Engineer: A phenylalanine juts from a strand of our target, an Immunity protein 63 domain-containing protein, and a 74-residue minibinder lays its first helix against it.

The target is: MTITVSDVMPAARDIAAKLEVSVRRVIAFSACSDFSTYVDIDGDGLHWIVAERAGREVKRRTTDSIDELMHWLAVEVTFQMAGEWAWEQRSRFPEREVTGTDRLAKQVELLRRLDGSWAVQAQAEYDDAYSPAFG

The starting binder is: SEEEDKKLLIVKNKVKRAVLFKGVYPELLKEVLELLSKVKVDKIEELEELKKKIIKAPHPEIKKLIDEFKEVLQ

Computed backbone of the complex, before any changes:
């Protein structure tokens, strides 16, 4: 089984369209800043990598499933979008307290636009204290 | 050691994600990234404690935590 960049891009573009963001926010293929996330594809599978710009790897996940890779990418991009939302809420409504629970609810909402099971899993992981925000 | 260097990178990433989770203003995020570039392996435990404090703190107190940690590096 040989998977290439052209095989993953349709799913990544679908996520980008549903979230109304550039596909470059969903998937990258090289590190562009310290602790950035990118995808590498080789004979061993689809690799999701967090690394500093000098190439020192923080962590990686590997899968043979495009759908599983897209799940990981969706969690990351929706995490970032929820943070931007929280900052915007405080900027526009300074008296409003935006909590970690509010932030999670926003991320779950964004994930539900993509896949209901991804949203359910995100809520379950948060309740178990292994939420993406802390891990 | 290589193990300590890897652990330091992991903890730095956890602090970055904690700050991103809180949704701090852009100038403070930039300040945090600069600060993280200066942290060495001898301060790993203090960095872990900073991460824990950031997660628990109300948003307005995060700047104070960052400023206090700068003193730890002095």
């Amino acid at each position: 089984m040989t998977i290439t960049v052209s095989d993953v891009m349709p799913a990544a573009r679908d996520i980008a369209a549903k979230l109304e963001v550039s596909v470059r926010r969903v998937i990258a293929f090289s590190a562009c800043s310290d602790f950035s996330t990118y995808v590498d594809i080789d004979g061993d599978g689809l690799h999701w990598i967090v690394a500093e710009r000098a190439g020192r790897e923080v962590k990686r996940r590997t899968t043979d499933s495009i759908d599983e890779l897209m799940h990981w990418l969706a969690v990351e991009v929706t995490f970032q979008m929820a943070g931007e939302w929280a900052w915007e809420q405080r900027s526009r409504f300074p008296e409003r307290e935006v909590t970690g629970t509010d932030r999670l609810a926003k991320q779950v909402e964004l994930l539900r636009r993509l896949d209901g099971s991804w949203a359910v899993q995100a809520q379950a992981e948060y309740d178990d204290a292994y939420s993406p925000a802390f891990g | 050691s290589e193990e300590e260097d890897k652990k330091l990178l992991i903890v730095k990433n956890k602090v970055k994600r904690a700050v991103l989770f809180k949704g701090v203003y852009p100038e403070l995020l930039k300040e945090v990234l600069e600060l993280l570039s200066k942290v060495k392996v001898d301060k790993i435990e203090e960095l872990e404690e900073l991460k824990k404090k950031i997660i628990k703190a109300p948003h307005p107190e995060i700047k104070k935590l960052i400023d206090e940690f700068k003193e730890v590096l002095q």

Analyst: That is target Phe35. Every structure and binding effect here is computed, so treat each as a plausible estimate rather than a measurement.

Engineer: Binder Asn13, in helix 1, touches target Phe35 and Val58. What does Asn13 to Tyr do?

Analyst: It gives a large predicted gain and becomes the current lead. Tyrosine keeps both contacts and adds target Val50, probably covering this hydrophobic patch better than a small amide can.

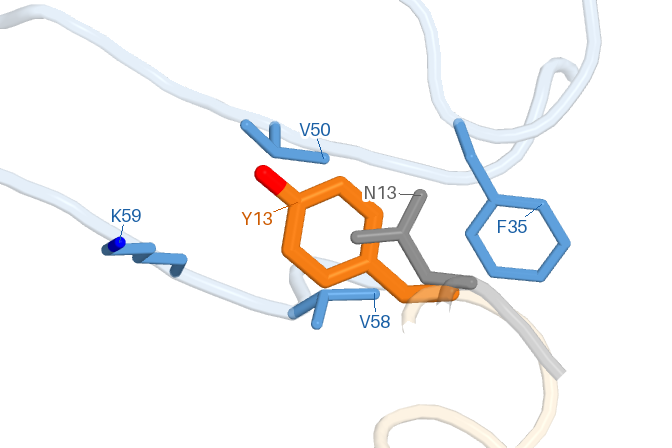
Asn13 to Tyr beside Phe35, Val50 and Val58, with the old side chain gray, the new one orange and target residues blue. In every panel, a dashed line is a polar contact in that particular model; the discussion ignores those that don't recur across predictions.

Engineer: What about Tyr13 to Gln on that patch, with Pro26 to Ile where helix 2 meets target Trp87?

Analyst: Predicted binding is much weaker, with no reliable pose. Losing the ring plausibly matters, but either substitution could be responsible.

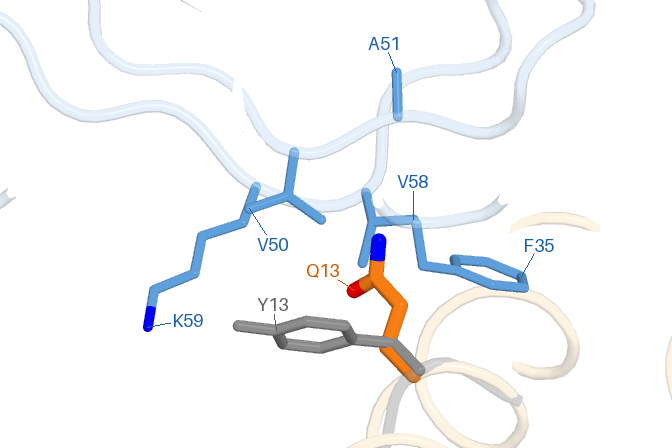
Tyr13 to Gln, overlaid on the earlier pose, near target Phe35, Val50 and Val58.

Engineer: Lys12 in helix 1 rests on target Phe35, and Leu33 in helix 2 grazes target Asp34. And Lys12 to Leu with Leu33 to Gln?

Analyst: The pair is expected to hurt badly. The mutant has no dependable placement, so contacts cannot say why.

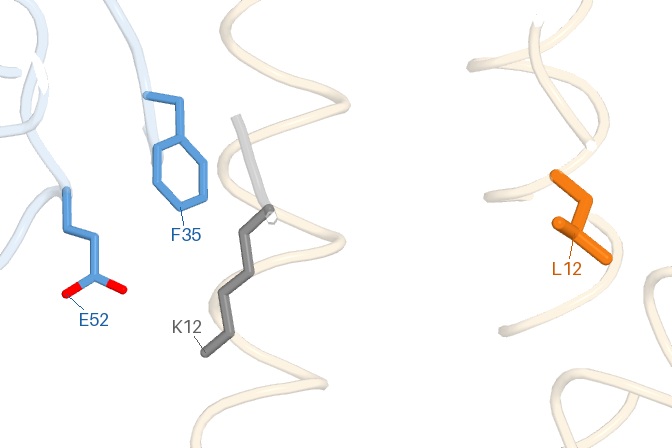
Lys12 to Leu, overlaid on the earlier pose, near target Phe35 and Glu52.

Engineer: Suppose only that neighbor of target Asp34 changes, Leu33 to Phe.

Analyst: That is a large predicted loss. The ring finds no lasting target contact, though losing so faint a touch hardly explains the drop.

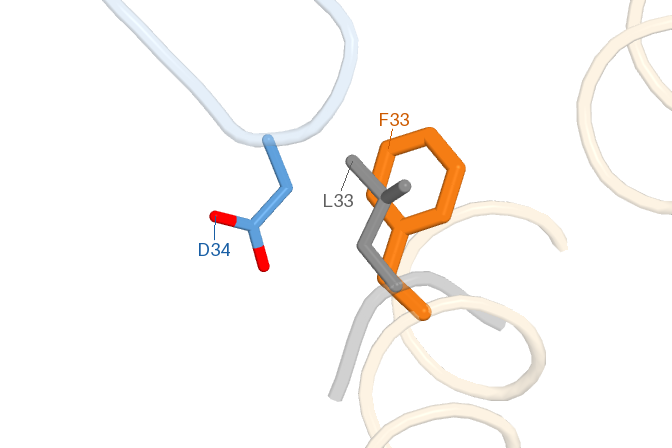
Leu33 to Phe near target Asp34.

Engineer: Lys16 in helix 1 lies against target Phe35 and hydrogen-bonds to the backbone there and at Asp34. How does Lys16 to Glu fare?

Analyst: It is expected to be a far weaker binder, and its pose is uncertain. Glutamate cannot donate those bonds, and target Asp34 may repel it.

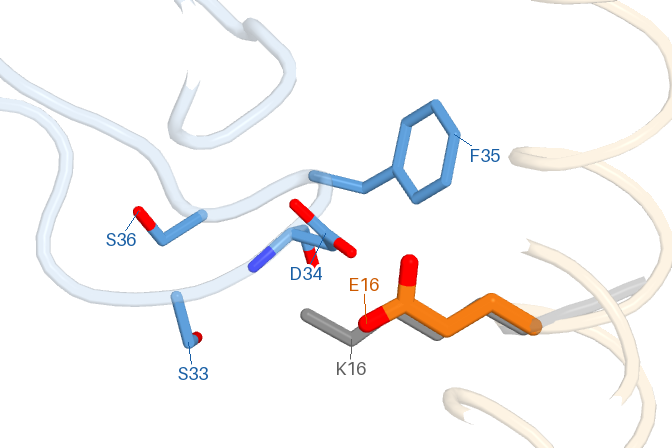
Lys16 to Glu, overlaid on the earlier pose, near target Asp34, Phe35 and Ser36.

Engineer: Gly23, in the binder loop after helix 1, hydrogen-bonds through its backbone to target Arg90. What follows from Gly23 to Tyr?

Analyst: Predicted binding is weaker. Tyrosine touches target Gly83, Ala86, Trp87, Arg90 and Arg103, but the hydrogen bond disappears. Perhaps the loop needs glycine's backbone freedom more than extra packing.

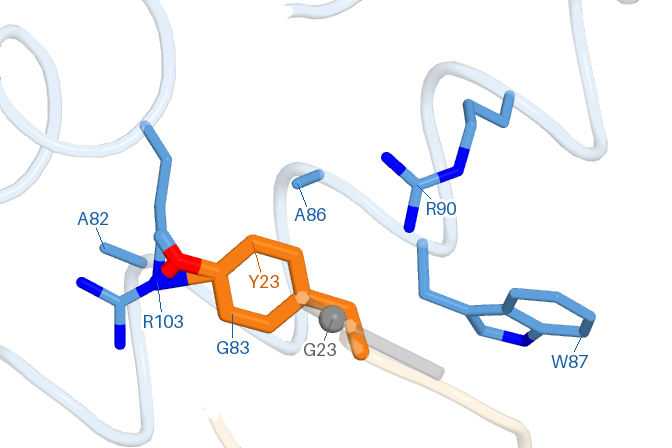
Gly23 to Tyr among target Ala86, Trp87, Arg90 and Arg103.

Engineer: In helix 1, Arg17 forms a salt bridge with target Glu76 and leans on Phe79. Binder Phe21 nestles among target Phe79, Gly100, Arg103, Leu104 and Tyr130. What of Arg17 to Gln with Phe21 to His?

Analyst: Together they bring a predicted loss. Glutamine lacks the salt bridge and only brushes Phe79, while histidine keeps just Phe79 and a backbone bond to Arg103. Both changes may contribute.

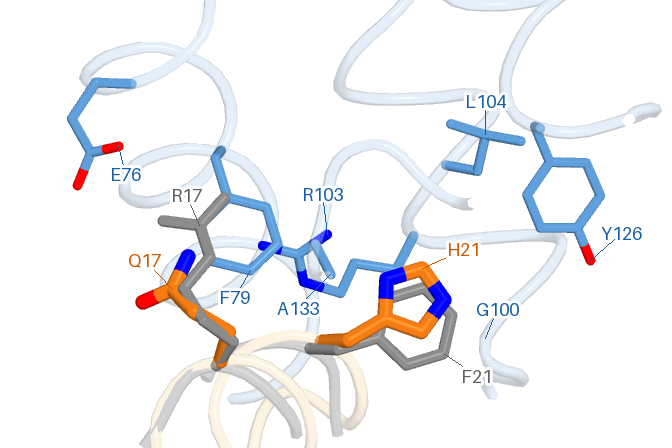
Arg17 to Gln and Phe21 to His near target Glu76, Phe79, Arg103 and Leu104.

Engineer: Leu20 in helix 1 touches target Phe79, and its backbone bonds to Arg103. How about Leu20 to Phe, with Lys12 to Ile beside target Phe35?

Analyst: This mutant is expected to bind much more weakly. Phe20 keeps leucine's contacts, but Ile12 merely skims target Glu52 and Arg53. Binder positions 9, 12 and 13 all leave Phe35, suggesting a shift that new contacts with Arg53 cannot offset.

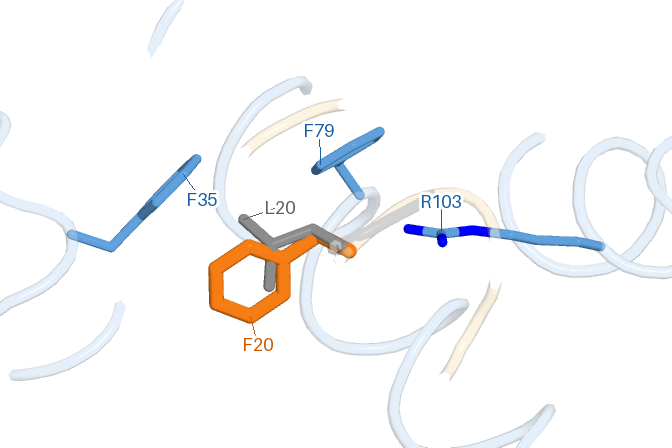
Leu20 to Phe with target Phe35, Phe79 and Arg103.

Engineer: Val24, in the binder loop, lightly touches target Trp87. What happens with Val24 to Asp?

Analyst: The predicted loss is large. Aspartate scarcely reaches target Arg90, and binder Phe21 loses target Leu104. The charge may unsettle the loop, though the contacts explain little.

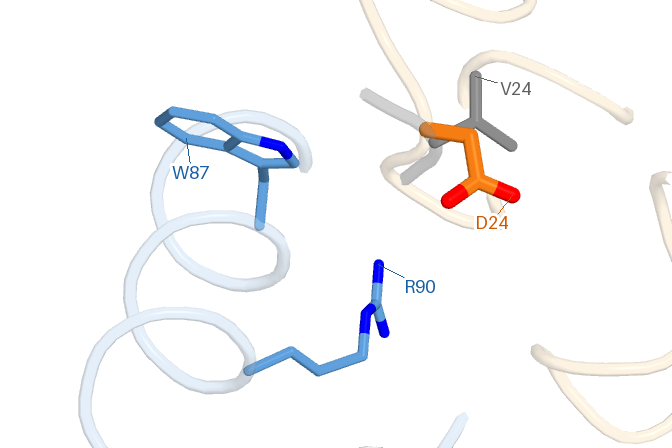
Val24 to Asp near target Trp87 and Arg90.

Engineer: Take Tyr13 to Val on the target's Phe35 patch, plus Phe21 to Met in its Phe79 pocket.

Analyst: Predicted binding is far weaker, and no trustworthy pose emerges. Removing both rings probably costs packing, in unknown shares.

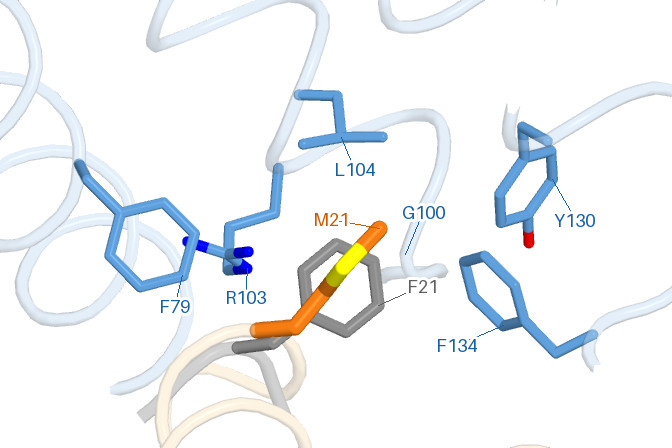
Phe21 to Met among target Phe79, Leu104, Tyr130 and Phe134.

Engineer: And Arg17 to Phe alone, where arginine meets target Glu76 and Phe79?

Analyst: It is expected to hurt greatly. The binder's placement is unclear, but phenylalanine cannot form the salt bridge, which is a likely cause.

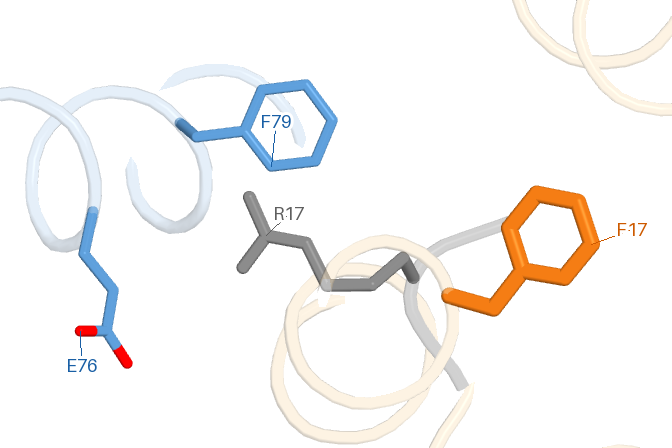
Arg17 to Phe beside target Glu76 and Phe79.

Engineer: What about Phe21 to Leu alone, in the pocket running from target Phe79 to Tyr130?

Analyst: It produces a large predicted loss. Leucine keeps Phe79 and the backbone bond, but no longer packs against target Gly100, Arg103, Leu104 or Tyr130. Being hydrophobic seems insufficient without the ring's reach.

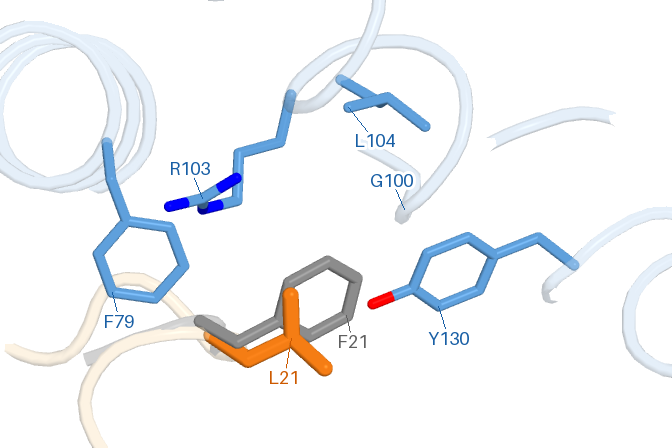
Phe21 to Leu among target Phe79, Gly100, Arg103, Leu104 and Tyr130.

Engineer: Lys12 to Glu reverses the charge of a residue lying on target Phe35. What then?

Analyst: The mutant is expected to be a much weaker binder. Glu12 forms a salt bridge with target Arg53, but binder positions 9, 12 and 13 lose Phe35, and Lys16 loses its bond to target Asp34. The new pairing may draw the helix out of place.

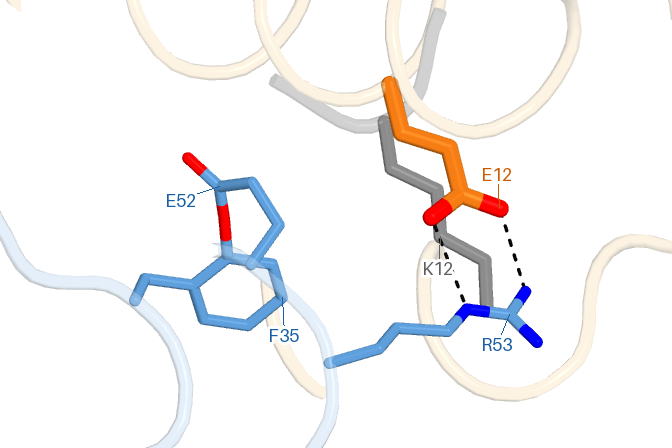
Lys12 to Glu near target Phe35, Glu52 and Arg53.

Engineer: The binder's loop residue Tyr25 rests on target Trp87, while His59 in helix 4 touches and hydrogen-bonds to target Arg90. How do Tyr25 to Leu and His59 to Trp fare?

Analyst: They are expected to hurt. Both keep their packing partners, but the hydrogen bond goes. That alone need not explain the result.

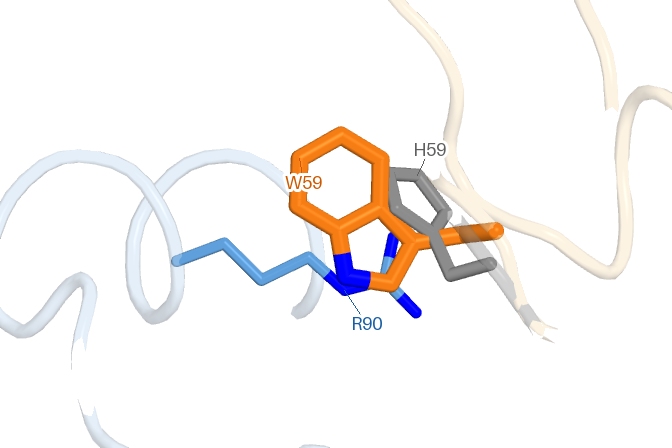
His59 to Trp beside target Arg90.

Engineer: At those same Trp87 and Arg90 contacts, what about Tyr25 to Ser with His59 to Tyr?

Analyst: Predicted binding is stronger, and both join Tyr13 in the current lead. The packing partners stay, and binder Lys12 gains a salt bridge with target Glu52. This mutant also lacks the position 59 hydrogen bond, so that bond cannot distinguish the two pairs. Neither substitution earns separate credit.

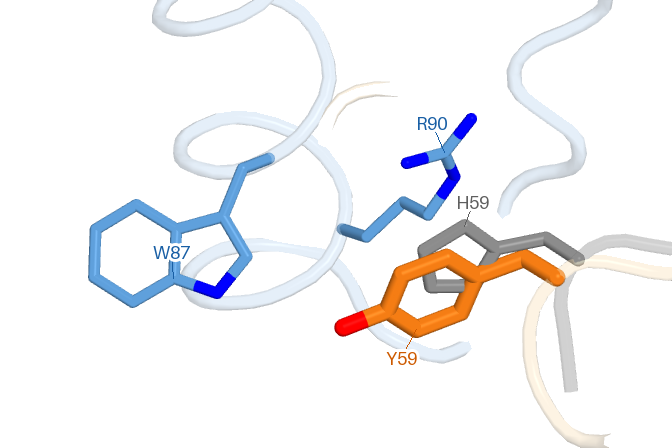
His59 to Tyr near target Trp87 and Arg90.

Engineer: Consider Gly23 to Met, at the backbone bond to target Arg90, with Leu33 to Arg, at the faint contact with target Asp34.

Analyst: That gives a predicted loss. Methionine keeps the bond and adds packing, and arginine settles against Asp34. However, binder Phe21 loses target Gly100 and its bond to Arg103, and the Lys12 salt bridge goes. A side chain at 23 may again disturb the loop, though Arg33 could contribute.

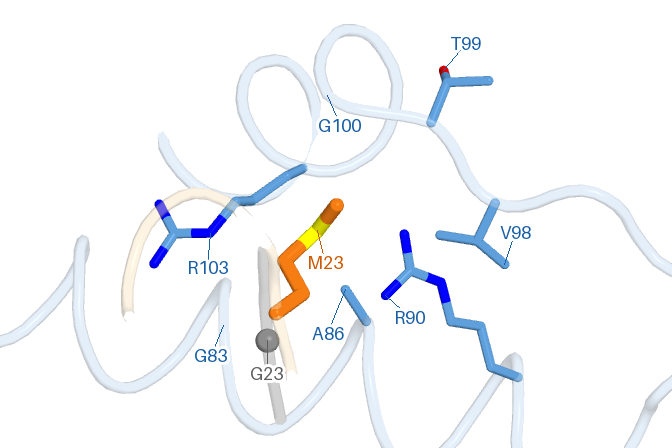
Gly23 to Met among target Ala86, Arg90, Gly100 and Arg103.

Engineer: What of Tyr13 to Phe on the target's Phe35 patch, with Lys16 to Leu where lysine bonds to the target backbone?

Analyst: Predicted binding is essentially unchanged, so the current lead stays. Phe13 keeps tyrosine's partners, Leu16 touches Phe35 without the bonds, and binder Leu9 gains target Val58. Apparently the hydroxyl and those bonds are dispensable in this combination, so glutamate's trouble at 16 may be its charge.

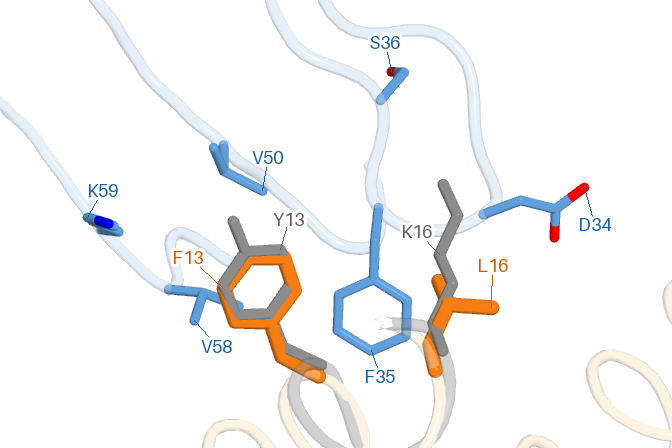
Tyr13 to Phe and Lys16 to Leu near target Asp34, Phe35, Val50 and Val58.

Engineer: Binder Leu20 contacts target Phe79 and Arg103, and binder Tyr59 lies on target Arg90. How about Leu20 to Ile with Tyr59 to His?

Analyst: The pair is expected to help and enters the current lead. Isoleucine keeps Phe79 without the backbone bond to Arg103, while histidine restores the hydrogen bond to Arg90. That bond may contribute, but the effects cannot be separated.

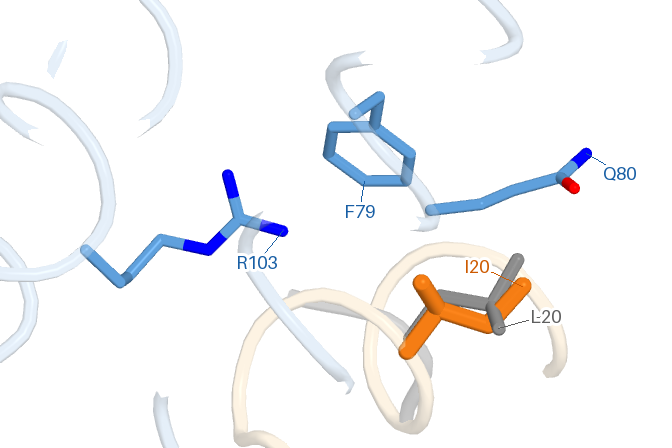
Leu20 to Ile near target Phe79, Gln80 and Arg103.

Engineer: Which design is best overall?

Analyst: This one, with much stronger predicted binding than the start. It carries Asn13 to Tyr, Leu20 to Ile and Tyr25 to Ser, with histidine back at 59.

Its sequence is: SEEEDKKLLIVKYKVKRAVIFKGVSPELLKEVLELLSKVKVDKIEELEELKKKIIKAPHPEIKKLIDEFKEVLQ

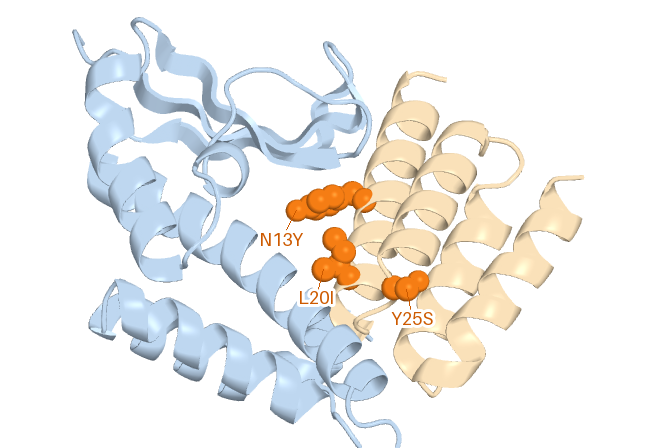
The final complex, with the target pale blue, the binder pale orange and the changed side chains Tyr13, Ile20 and Ser25 as orange spheres.

Engineer: So what does this target want from a binder?

Analyst: The predictions favor a helix with two aromatic anchors: position 13 over target Phe35, Val50 and Val58, and Phe21 among target Phe79, Leu104, Tyr130 and Phe134. Alongside them, they favor binder Lys12 and Arg17 pairing with target Glu52 and Glu76, and an aliphatic residue at 20 against Phe79. Binder position 16 suits lysine, or leucine when paired with Phe13.

Beyond that helix, they favor binder Gly23 and His59 at target Arg90, and Val24, Ser25 and Pro26 near target Trp87, though the evidence at 20, 25, 26 and 59 comes only from paired substitutions. They argue against acidic residues at 12, 16 or 24, bulk at 23, phenylalanine at 17 or 33, and a smaller side chain at 21. New contacts are not expected to help when they come at the cost of either anchor.